# Mutations in a minibinder against a bacterial trigger factor C-terminal domain-containing protein

The target is a bacterial trigger factor C-terminal domain-containing protein.

Target sequence: MTLELYVSTQLEEALTVQYERITDRKVRDTFVRRLEKQVETLLKDSLDWDLKEPTEAQLAYAVLVAKQLGIPLPSEARKSRFHAAMFLETYTPQVKKSMAPKEECAADTQAEVAQQLVMNRLNAQEE

Starting binder sequence: SSEAELERILSYSPKELMEMFIRAIRSKDYEGAERFVDRAEGYYEEDPKGFVLFMSYLYDRMEEAQEREEDEEFAEAMTKYFMEIMDRAMNQ

This is the structural model for those sequences.
């Protein structure tokens, strides 16, 4: 996928000159790698909350909850803040009951949590 | 007496411990907060369900604080302690 982003005309010209004047391939590759790393960091910070990676605390807590309940932590919950939050909303009530978890249709429950998380986010944006 | 205080800390339920811990952080009594960190770490082996309950309550309060711009210092301290307790308990 390619995103089309606009920058100031002056910046675009400066970047073009800087790139084109570099004739050494190693120097050019280093410049591009450095730029790509900086841009990736900014793009990650610009994502909607649900598309970000889990926070360290969120992931640690999800691992703890999964261990306590004797269930595997889904790979999606390790990669996505949304799925980590969905896992926690689904399973923390079972820990608070202090009883063995009952078998449930996890997909239906997670769909309800997902819908609520989206609605909460939309309401926060309007305020 | 510090021995009497330690015995009191050992008797707290997970919810009571969380409430006392948050009170210490809000008043910036970080020495007191560290004693509660020590107690919370002890739950991991002694009462695993109690540990998860304590961390669950703490996590909820941390999230609430992070949503409030007025509570930035408190939210940062909460996050730091949450990770400290988790690291100390799970890396033993």
């Amino acid at each position: 996928m390619t995103l089309e982003l606009y920058v100031s005309t002056q910046l675009e010209e400066a970047l073009t000159v800087q790139y084109e004047r570099i004739t050494d391939r190693k120097v050019r590759d280093t410049f591009v790698r450095r730029l790509e790393k900086q841009v990736e960091t900014l793009l990650k910070d610009s994502l909607d909350w649900d598309l970000k990676e889990p926070t360290e605390a969120q992931l640690a807590y999800a691992v703890l909850v999964a261990k306590q309940l004797g269930i595997p932590l889904p790979s999606e919950a390790r990669k996505s803040r949304f799925h980590a939050a969905m896992f926690l909303e689904t399973y923390t009530p079972q820990v608070k009951k202090s009883m063995a978890p009952k078998e449930e249709c996890a997909a239906d429950t997670q769909a309800e949590v997902a819908q609520q998380l989206v609605m909460n986010r939309l309401n926060a944006q309007e305020e | 007496s510090s021995e009497a205080e330690l015995e009191r800390i050992l008797s707290y339920s997970p919810k009571e411990l969380m409430e006392m811990f948050i009170r210490a952080i809000r008043s910036k009594d970080y020495e007191g907060a560290e004693r509660f960190v020590d107690r919370a770490e002890g739950y991991y082996e002694e009462d695993p369900k109690g540990f998860v309950l304590f961390m669950s309550y703490l996590y909820d309060r941390m999230e609430e604080a992070q949503e409030r711009e007025e509570d930035e210092e408190f939210a940062e301290a909460m996050t730091k302690y949450f990770m400290e307790i988790m690291d100390r308990a799970m890396n033993q």

All structures and effects on binding described here are computed rather than measured, and may be mistaken.

## Design 1: glycine 50 to arginine

With glycine 50 changed to arginine, the predicted association with the target improves. The starting binder cannot be placed reliably on the target, whereas this design adopts a defined pose. Arg50, in binder helix 4, makes no consistent target contact, so the benefit may be indirect, perhaps because arginine favors a helix more than glycine does. This design becomes the parent, on which further mutations are made.

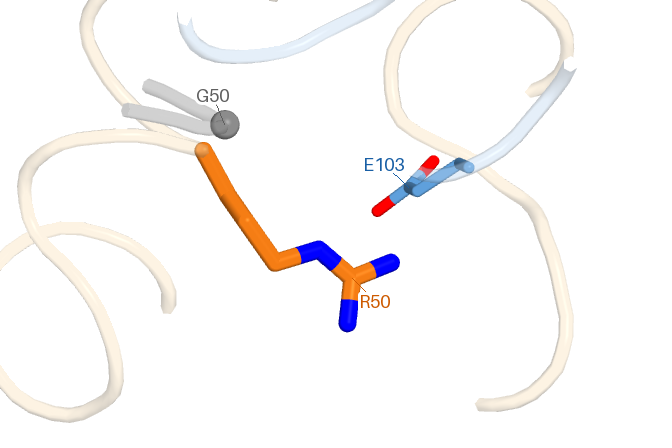
Glycine 50 to arginine, with the old residue in gray, the new side chain in orange and target Glu103 in blue. Dashes in these pictures mark polar contacts in a single prediction; only those that persist from model to model count as bonds in the text.

## Design 2: aspartate 47 to alanine and lysine 49 to alanine

When aspartate 47 and lysine 49 of the parent both become alanine, modelled binding improves. Loop position 47 has no lasting target contact in either form. In helix 4, Lys49 lies against target Met99, while Ala49 only grazes target Gln68 and Met99. Elsewhere, binder Tyr44 gains contact with target Leu64, and binder Met86 with target Tyr61. Removing two charges may let these largely nonpolar surfaces meet, although neither mutation can be credited alone. Both are carried forward.

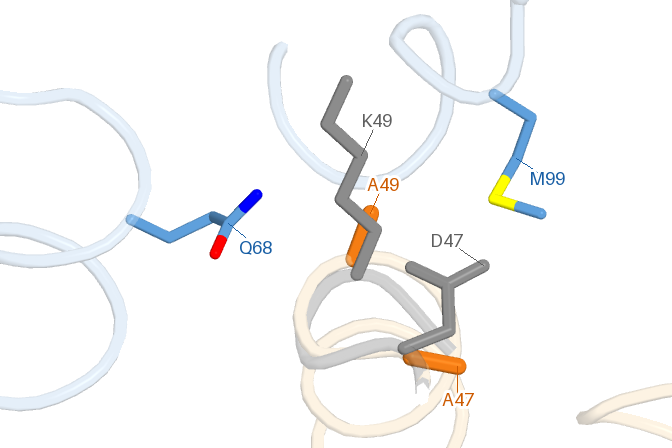
Aspartate 47 to alanine and lysine 49 to alanine, with target Gln68 and Met99.

## Design 3: proline 48 to glycine and aspartate 60 to tyrosine

Should the binder carry proline 48 to glycine and aspartate 60 to tyrosine, its affinity is expected to fall sharply. Both positions are in helix 4, where the parent's Pro48 brushes target Gln68 and its Asp60 forms a salt bridge with target Lys96. The mutant has no reliable placement. Added backbone flexibility, the lost charge or the bulky ring could each contribute, and the parent is retained.

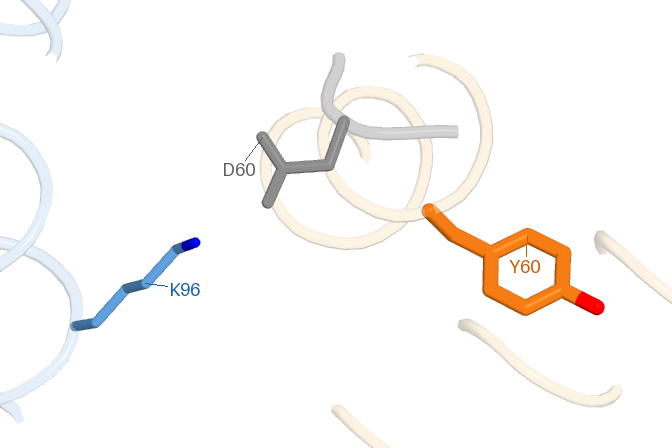
Aspartate 60 to tyrosine, overlaid on the parent's pose beside target Lys96.

## Design 4: serine 56 to glycine

If serine 56 is changed to glycine, predicted binding stays about the same. Ser56 in helix 4 rests against target Tyr61, which glycine scarcely reaches. Binder Leu53 and Met55 gain contacts with target Val95 and Tyr61, respectively, while the salt bridge from binder Asp60 to target Lys96 disappears. These changes may offset one another, and the salt bridge appears dispensable here. The mutation is not adopted.

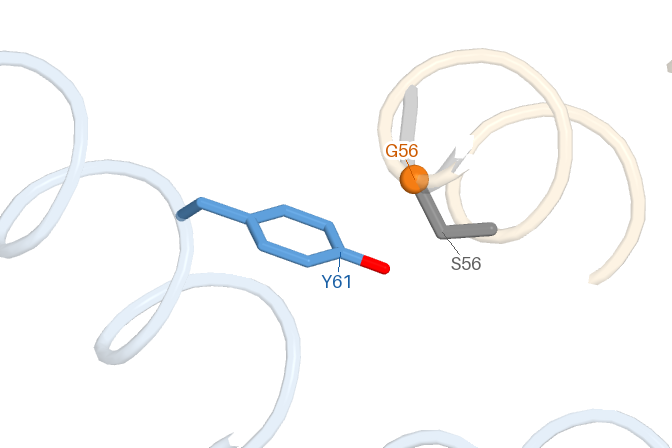
Serine 56 to glycine beside target Tyr61, with the parent overlaid on the new pose.

## Design 5: phenylalanine 82 to leucine

Compared with the parent, phenylalanine 82 to leucine is predicted to reduce affinity greatly. Phe82 in helix 5 contacts target Ala57 and Tyr61, and with leucine the binder loses its defined pose. Leucine is also hydrophobic, which suggests that the size or flat shape of the ring matters. Phe82 stays.

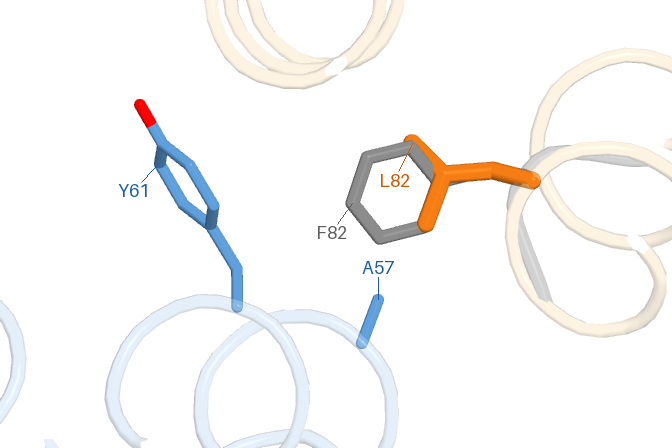
Phenylalanine 82 to leucine, overlaid on the parent's pose with target Ala57 and Tyr61.

## Design 6: tyrosine 59 to leucine

For tyrosine 59 to leucine, the prediction is a probable large loss in affinity. Tyr59 in helix 4 lies against target Gln58, Tyr61 and Leu88, whereas the leucine design forms no convincing complex. A shorter, branched side chain presumably cannot cover the surface that the aromatic ring spans. The parent is unchanged.

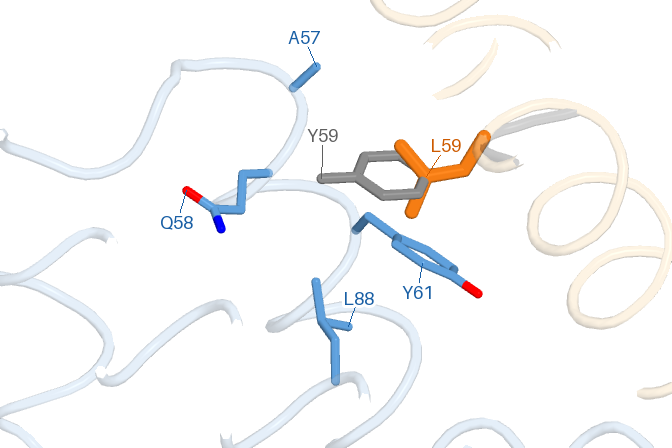
Tyrosine 59 to leucine, overlaid on the parent's pose with target Ala57, Gln58, Tyr61 and Leu88.

## Design 7: tyrosine 44 to alanine and tyrosine 59 to methionine

With tyrosine 44 to alanine and tyrosine 59 to methionine, the modelled association deteriorates severely. In the parent, Tyr44 of helix 3 contacts target Leu64 and hydrogen-bonds to target Lys67, while Tyr59 covers the patch around target Tyr61. Without the two rings, no dependable pose emerges. This fits a need for an aromatic residue at binder position 59, but does not isolate the role of Tyr44. Both tyrosines are kept.

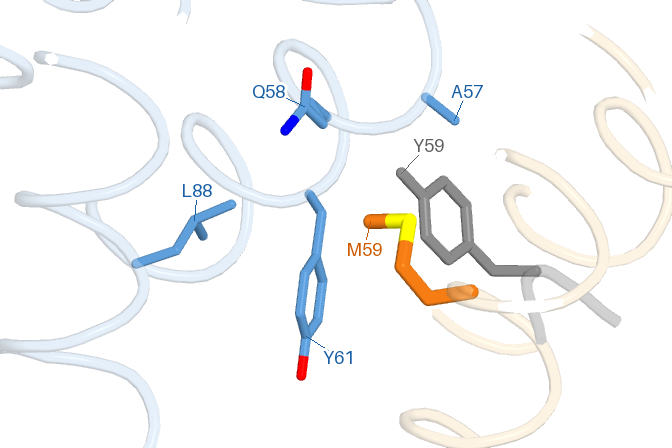
Tyrosine 59 to methionine, with target Ala57, Gln58, Tyr61 and Leu88.

## Design 8: aspartate 87 to lysine

When aspartate 87 to lysine is introduced into the parent, computed binding holds steady. Asp87 in helix 5 has no persistent target contact, and Lys87 forms a salt bridge with target Glu56. Such pairs often yield little when exposed, because water competes for both charges, and that may apply here. The mutation is not carried forward.

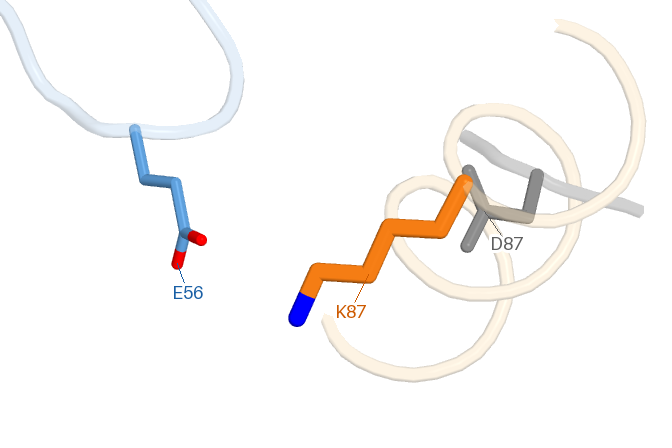
Aspartate 87 to lysine, with target Glu56.

## Design 9: arginine 50 to tryptophan

Should arginine 50 become tryptophan, predicted affinity falls steeply. In the parent, Arg50 of helix 4 only skims target Met99, yet the tryptophan design cannot be placed with confidence. So light a contact does not explain the loss, although a flexible, charged side chain may suit this site better than a rigid ring. Arg50 is retained.

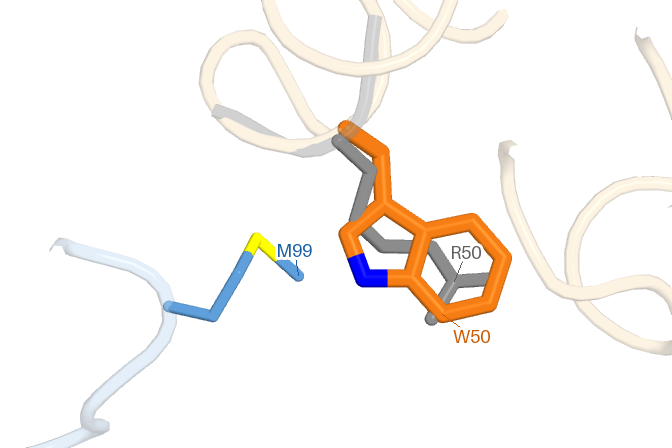
Arginine 50 to tryptophan, overlaid on the parent's pose beside target Met99.

## Design 10: methionine 90 to arginine

If methionine 90 is changed to arginine, binding is expected to weaken. Met90 in helix 5 sits against target Leu64, whereas Arg90 makes only marginal contact with target Ala60. The pose shifts, and binder Met83 loses its own contact with that alanine. A charged group seems poorly suited to this nonpolar patch, and the parent stands.

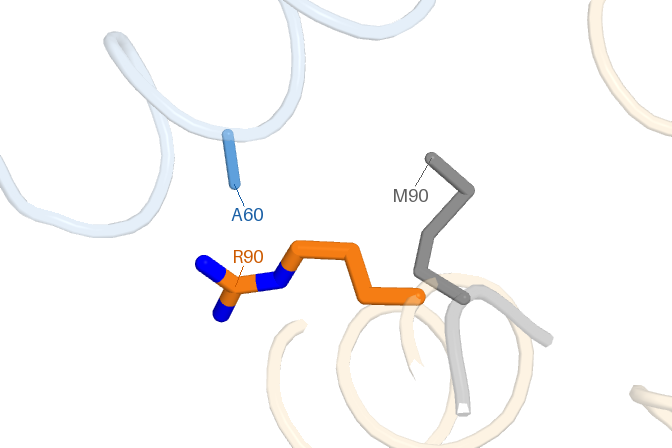
Methionine 90 to arginine beside target Ala60, with the parent overlaid on the new pose.

## Design 11: alanine 49 to histidine and phenylalanine 82 to isoleucine

Alanine 49 to histidine together with phenylalanine 82 to isoleucine is predicted to reduce affinity far below the parent's. Ala49 in helix 4 lightly touches target Gln68 and Met99, and Phe82 in helix 5 meets target Ala57 and Tyr61. The double mutant has no settled pose. Given design 5, losing the phenylalanine ring may be sufficient, so the effect of histidine remains unknown. Neither mutation is kept.

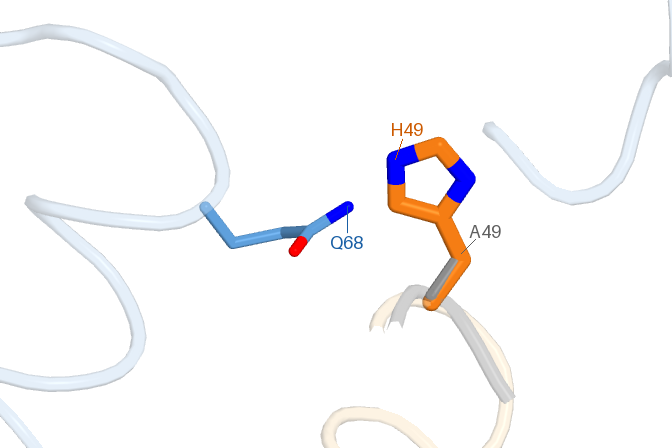
Alanine 49 to histidine, overlaid on the parent's pose beside target Gln68.

## Design 12: methionine 86 to alanine and methionine 90 to leucine

For methionine 86 to alanine with methionine 90 to leucine, the computed result is a probable gain in affinity. In helix 5, Met86 contacts target Ala60, Tyr61 and Leu64, while Ala86 just reaches Ala60. Binder Leu90 keeps the contact of Met90 with target Leu64 and adds target Ala60 and Val63. The binder repositions, and its Tyr59 exchanges target Leu88 for Ala57. A smaller residue 86 may let the leucine settle onto the target helix, but the two effects are not separated. This design becomes the parent.

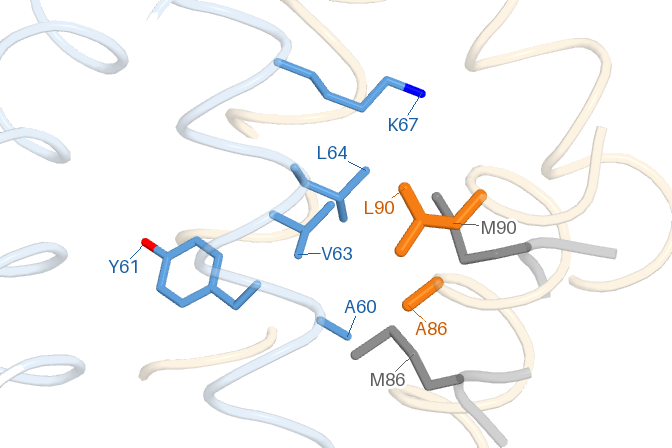
Methionine 86 to alanine and methionine 90 to leucine, with target Ala60, Tyr61, Val63, Leu64 and Lys67.

## Design 13: leucine 90 to valine

With leucine 90 changed to valine, the predicted association deteriorates. Val90 still meets target Val63 and Leu64 but no longer reaches target Ala60. Its shorter reach, and perhaps its lower helix propensity, suggest that nonpolar character alone is not enough at this position. Leu90 is retained.

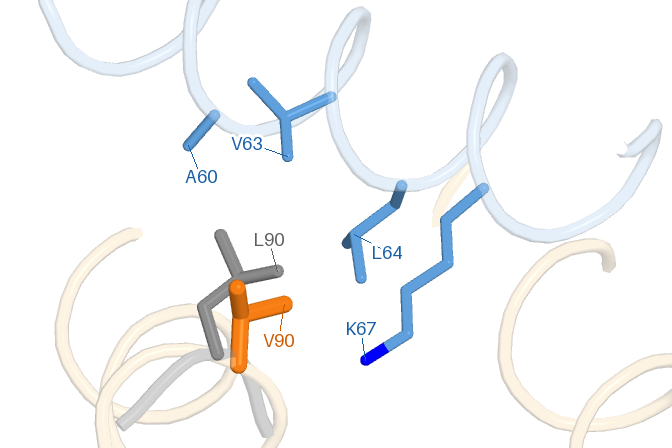
Leucine 90 to valine, with target Ala60, Val63, Leu64 and Lys67.

## Design 14: serine 56 to asparagine

When serine 56 to asparagine is introduced, modelled binding declines. Asn56 keeps the serine's contact with target Tyr61, adds a hydrogen bond to it and reaches target Thr92. However, the binder moves, and its Tyr44 loses target Leu64. The larger side chain may gain local contacts at the expense of the overall fit. The parent is kept.

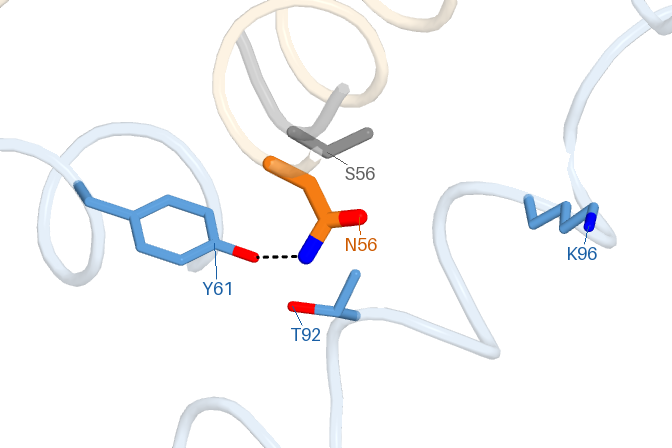
Serine 56 to asparagine, with target Tyr61, Thr92 and Lys96.

## Design 15: alanine 86 to glycine

Should the binder carry alanine 86 to glycine, its computed affinity drops sharply. Ala86 makes only a glancing contact with target Ala60, yet the glycine design lacks a reliable pose. That contact hardly accounts for the result, and glycine may instead destabilize binder helix 5. Ala86 stays.

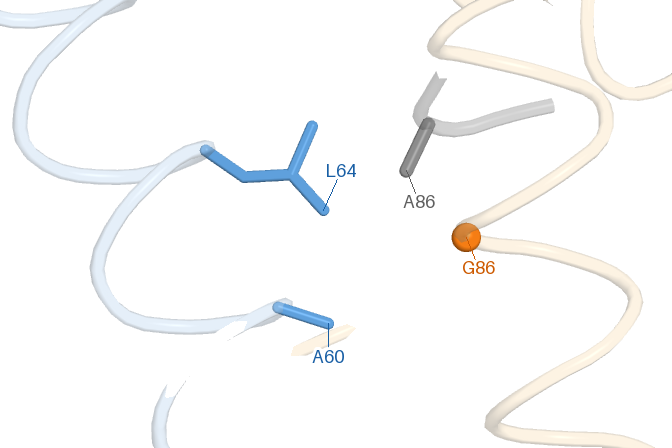
Alanine 86 to glycine, with target Ala60 and Leu64.

## Design 16: tyrosine 57 to phenylalanine and methionine 83 to phenylalanine

If tyrosine 57 and methionine 83 both become phenylalanine, binding is predicted to weaken greatly. Binder Tyr57 in helix 4 has no stable target contact, while Met83 in helix 5 lies across target Glu56, Ala57 and Ala60. The mutant yields no well-defined complex. A rigid ring may fit poorly where methionine can flex, although loss of the tyrosine hydroxyl could also matter. Both mutations are discarded.

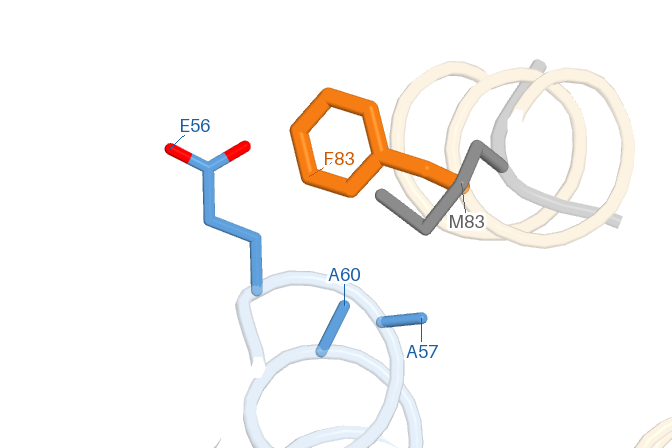
Methionine 83 to phenylalanine, with target Glu56, Ala57 and Ala60.

## Design 17: phenylalanine 51 to glutamate and leucine 90 to glutamate

Relative to the parent, changing both phenylalanine 51 and leucine 90 to glutamate is predicted to reduce affinity severely. Phe51 in helix 4 contacts target Leu64, and Leu90 in helix 5 covers target Ala60, Val63 and Leu64. With two carboxylates in their place, the binder has no clear pose. Burying charge against this nonpolar surface is probably costly, though each mutation's share is unknown. Neither is adopted.

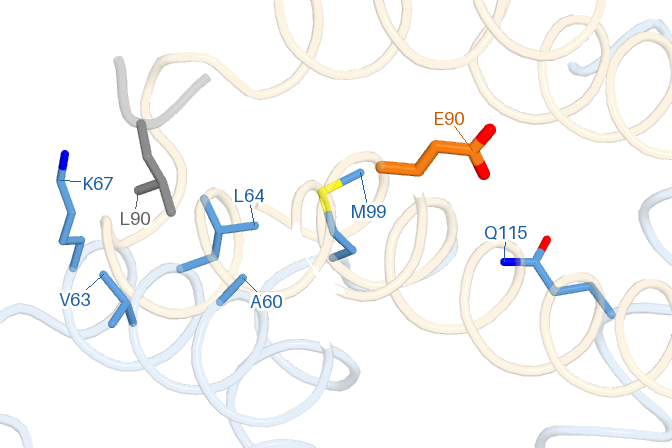
Leucine 90 to glutamate, overlaid on the parent's pose with target residues including Ala60, Val63, Leu64 and Lys67.

## Design 18: serine 56 to leucine

For serine 56 to leucine, the expected result is a large loss in affinity. Ser56 contacts target Tyr61, whereas Leu56 also extends to target Thr92 and Lys96, and the pose changes. As with asparagine, the added bulk may prop helix 4 away from its preferred position despite the extra contacts. The parent remains.

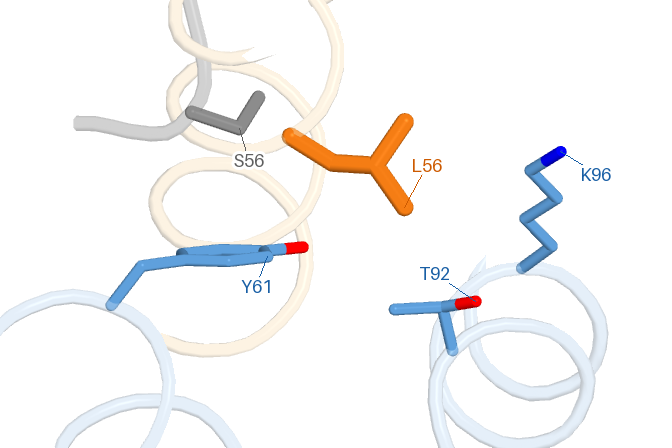
Serine 56 to leucine, with target Tyr61, Thr92 and Lys96.

## Design 19: serine 56 to glycine

With serine 56 changed to glycine in the current parent, the predicted association improves. Contact with target Tyr61 becomes slight, and the binder shifts so that its Ala47 and Pro48 meet target Glu103, to which the backbone of binder Ala49 also hydrogen-bonds. Removing the side chain may let helix 4 seat more favorably. The same mutation is neutral in design 4, so its benefit appears to depend on the intervening mutations at binder positions 86 and 90. It is carried forward.

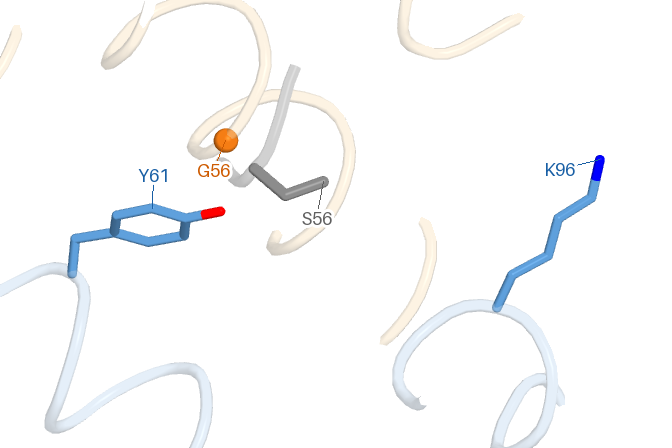
Serine 56 to glycine, with target Tyr61 and Lys96.

## The resulting binder and what the target favors

Design 19 is the best overall, with a confidently modelled interface and far better predicted binding than the start. It carries Ala47, Ala49, Arg50, Gly56, Ala86 and Leu90.

Final binder sequence: SSEAELERILSYSPKELMEMFIRAIRSKDYEGAERFVDRAEGYYEEAPARFVLFMGYLYDRMEEAQEREEDEEFAEAMTKYFMEIADRALNQ

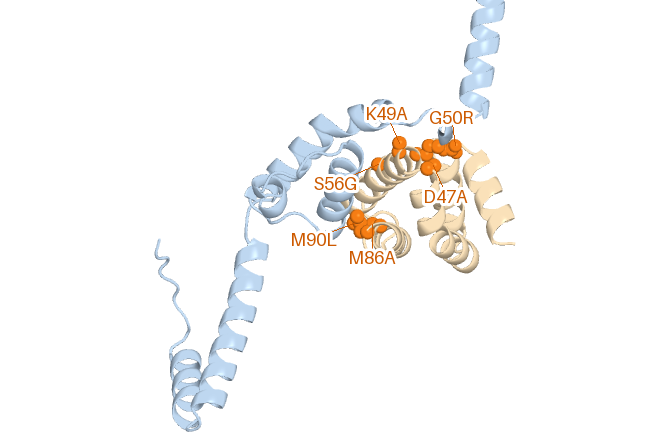
The whole final complex, with the target in pale blue, the binder in pale orange and side chains that differ from the start as orange spheres.

The predictions favor a mostly nonpolar binder face laid along the helical target surface from Glu56 to Val65. Binder Tyr44, Phe51, Val52, Met55 and Leu90 gather around target Leu64, while binder Tyr59, Met62, Phe82 and Met83 surround target Ala57, with Tyr59 also reaching target Gln58 and Tyr61. Binder Val52 and Leu53 extend the interface to target Val95. Binder residues 47 to 50 engage target Glu103, partly through backbone hydrogen bonds.

Among the side chains tried, the predictions favor aromatic rings at binder positions 59 and 82, arginine at 50, leucine at 90 paired with alanine at 86, and a very small residue at 56, preferably glycine once that pair is present. They disfavor aliphatic replacements for the two rings, charge or a shorter side chain at 90, bulk at 56, tryptophan at 50 and glycine at 86. Overall, they reward a close fit across the nonpolar surface more than an isolated extra salt bridge or hydrogen bond.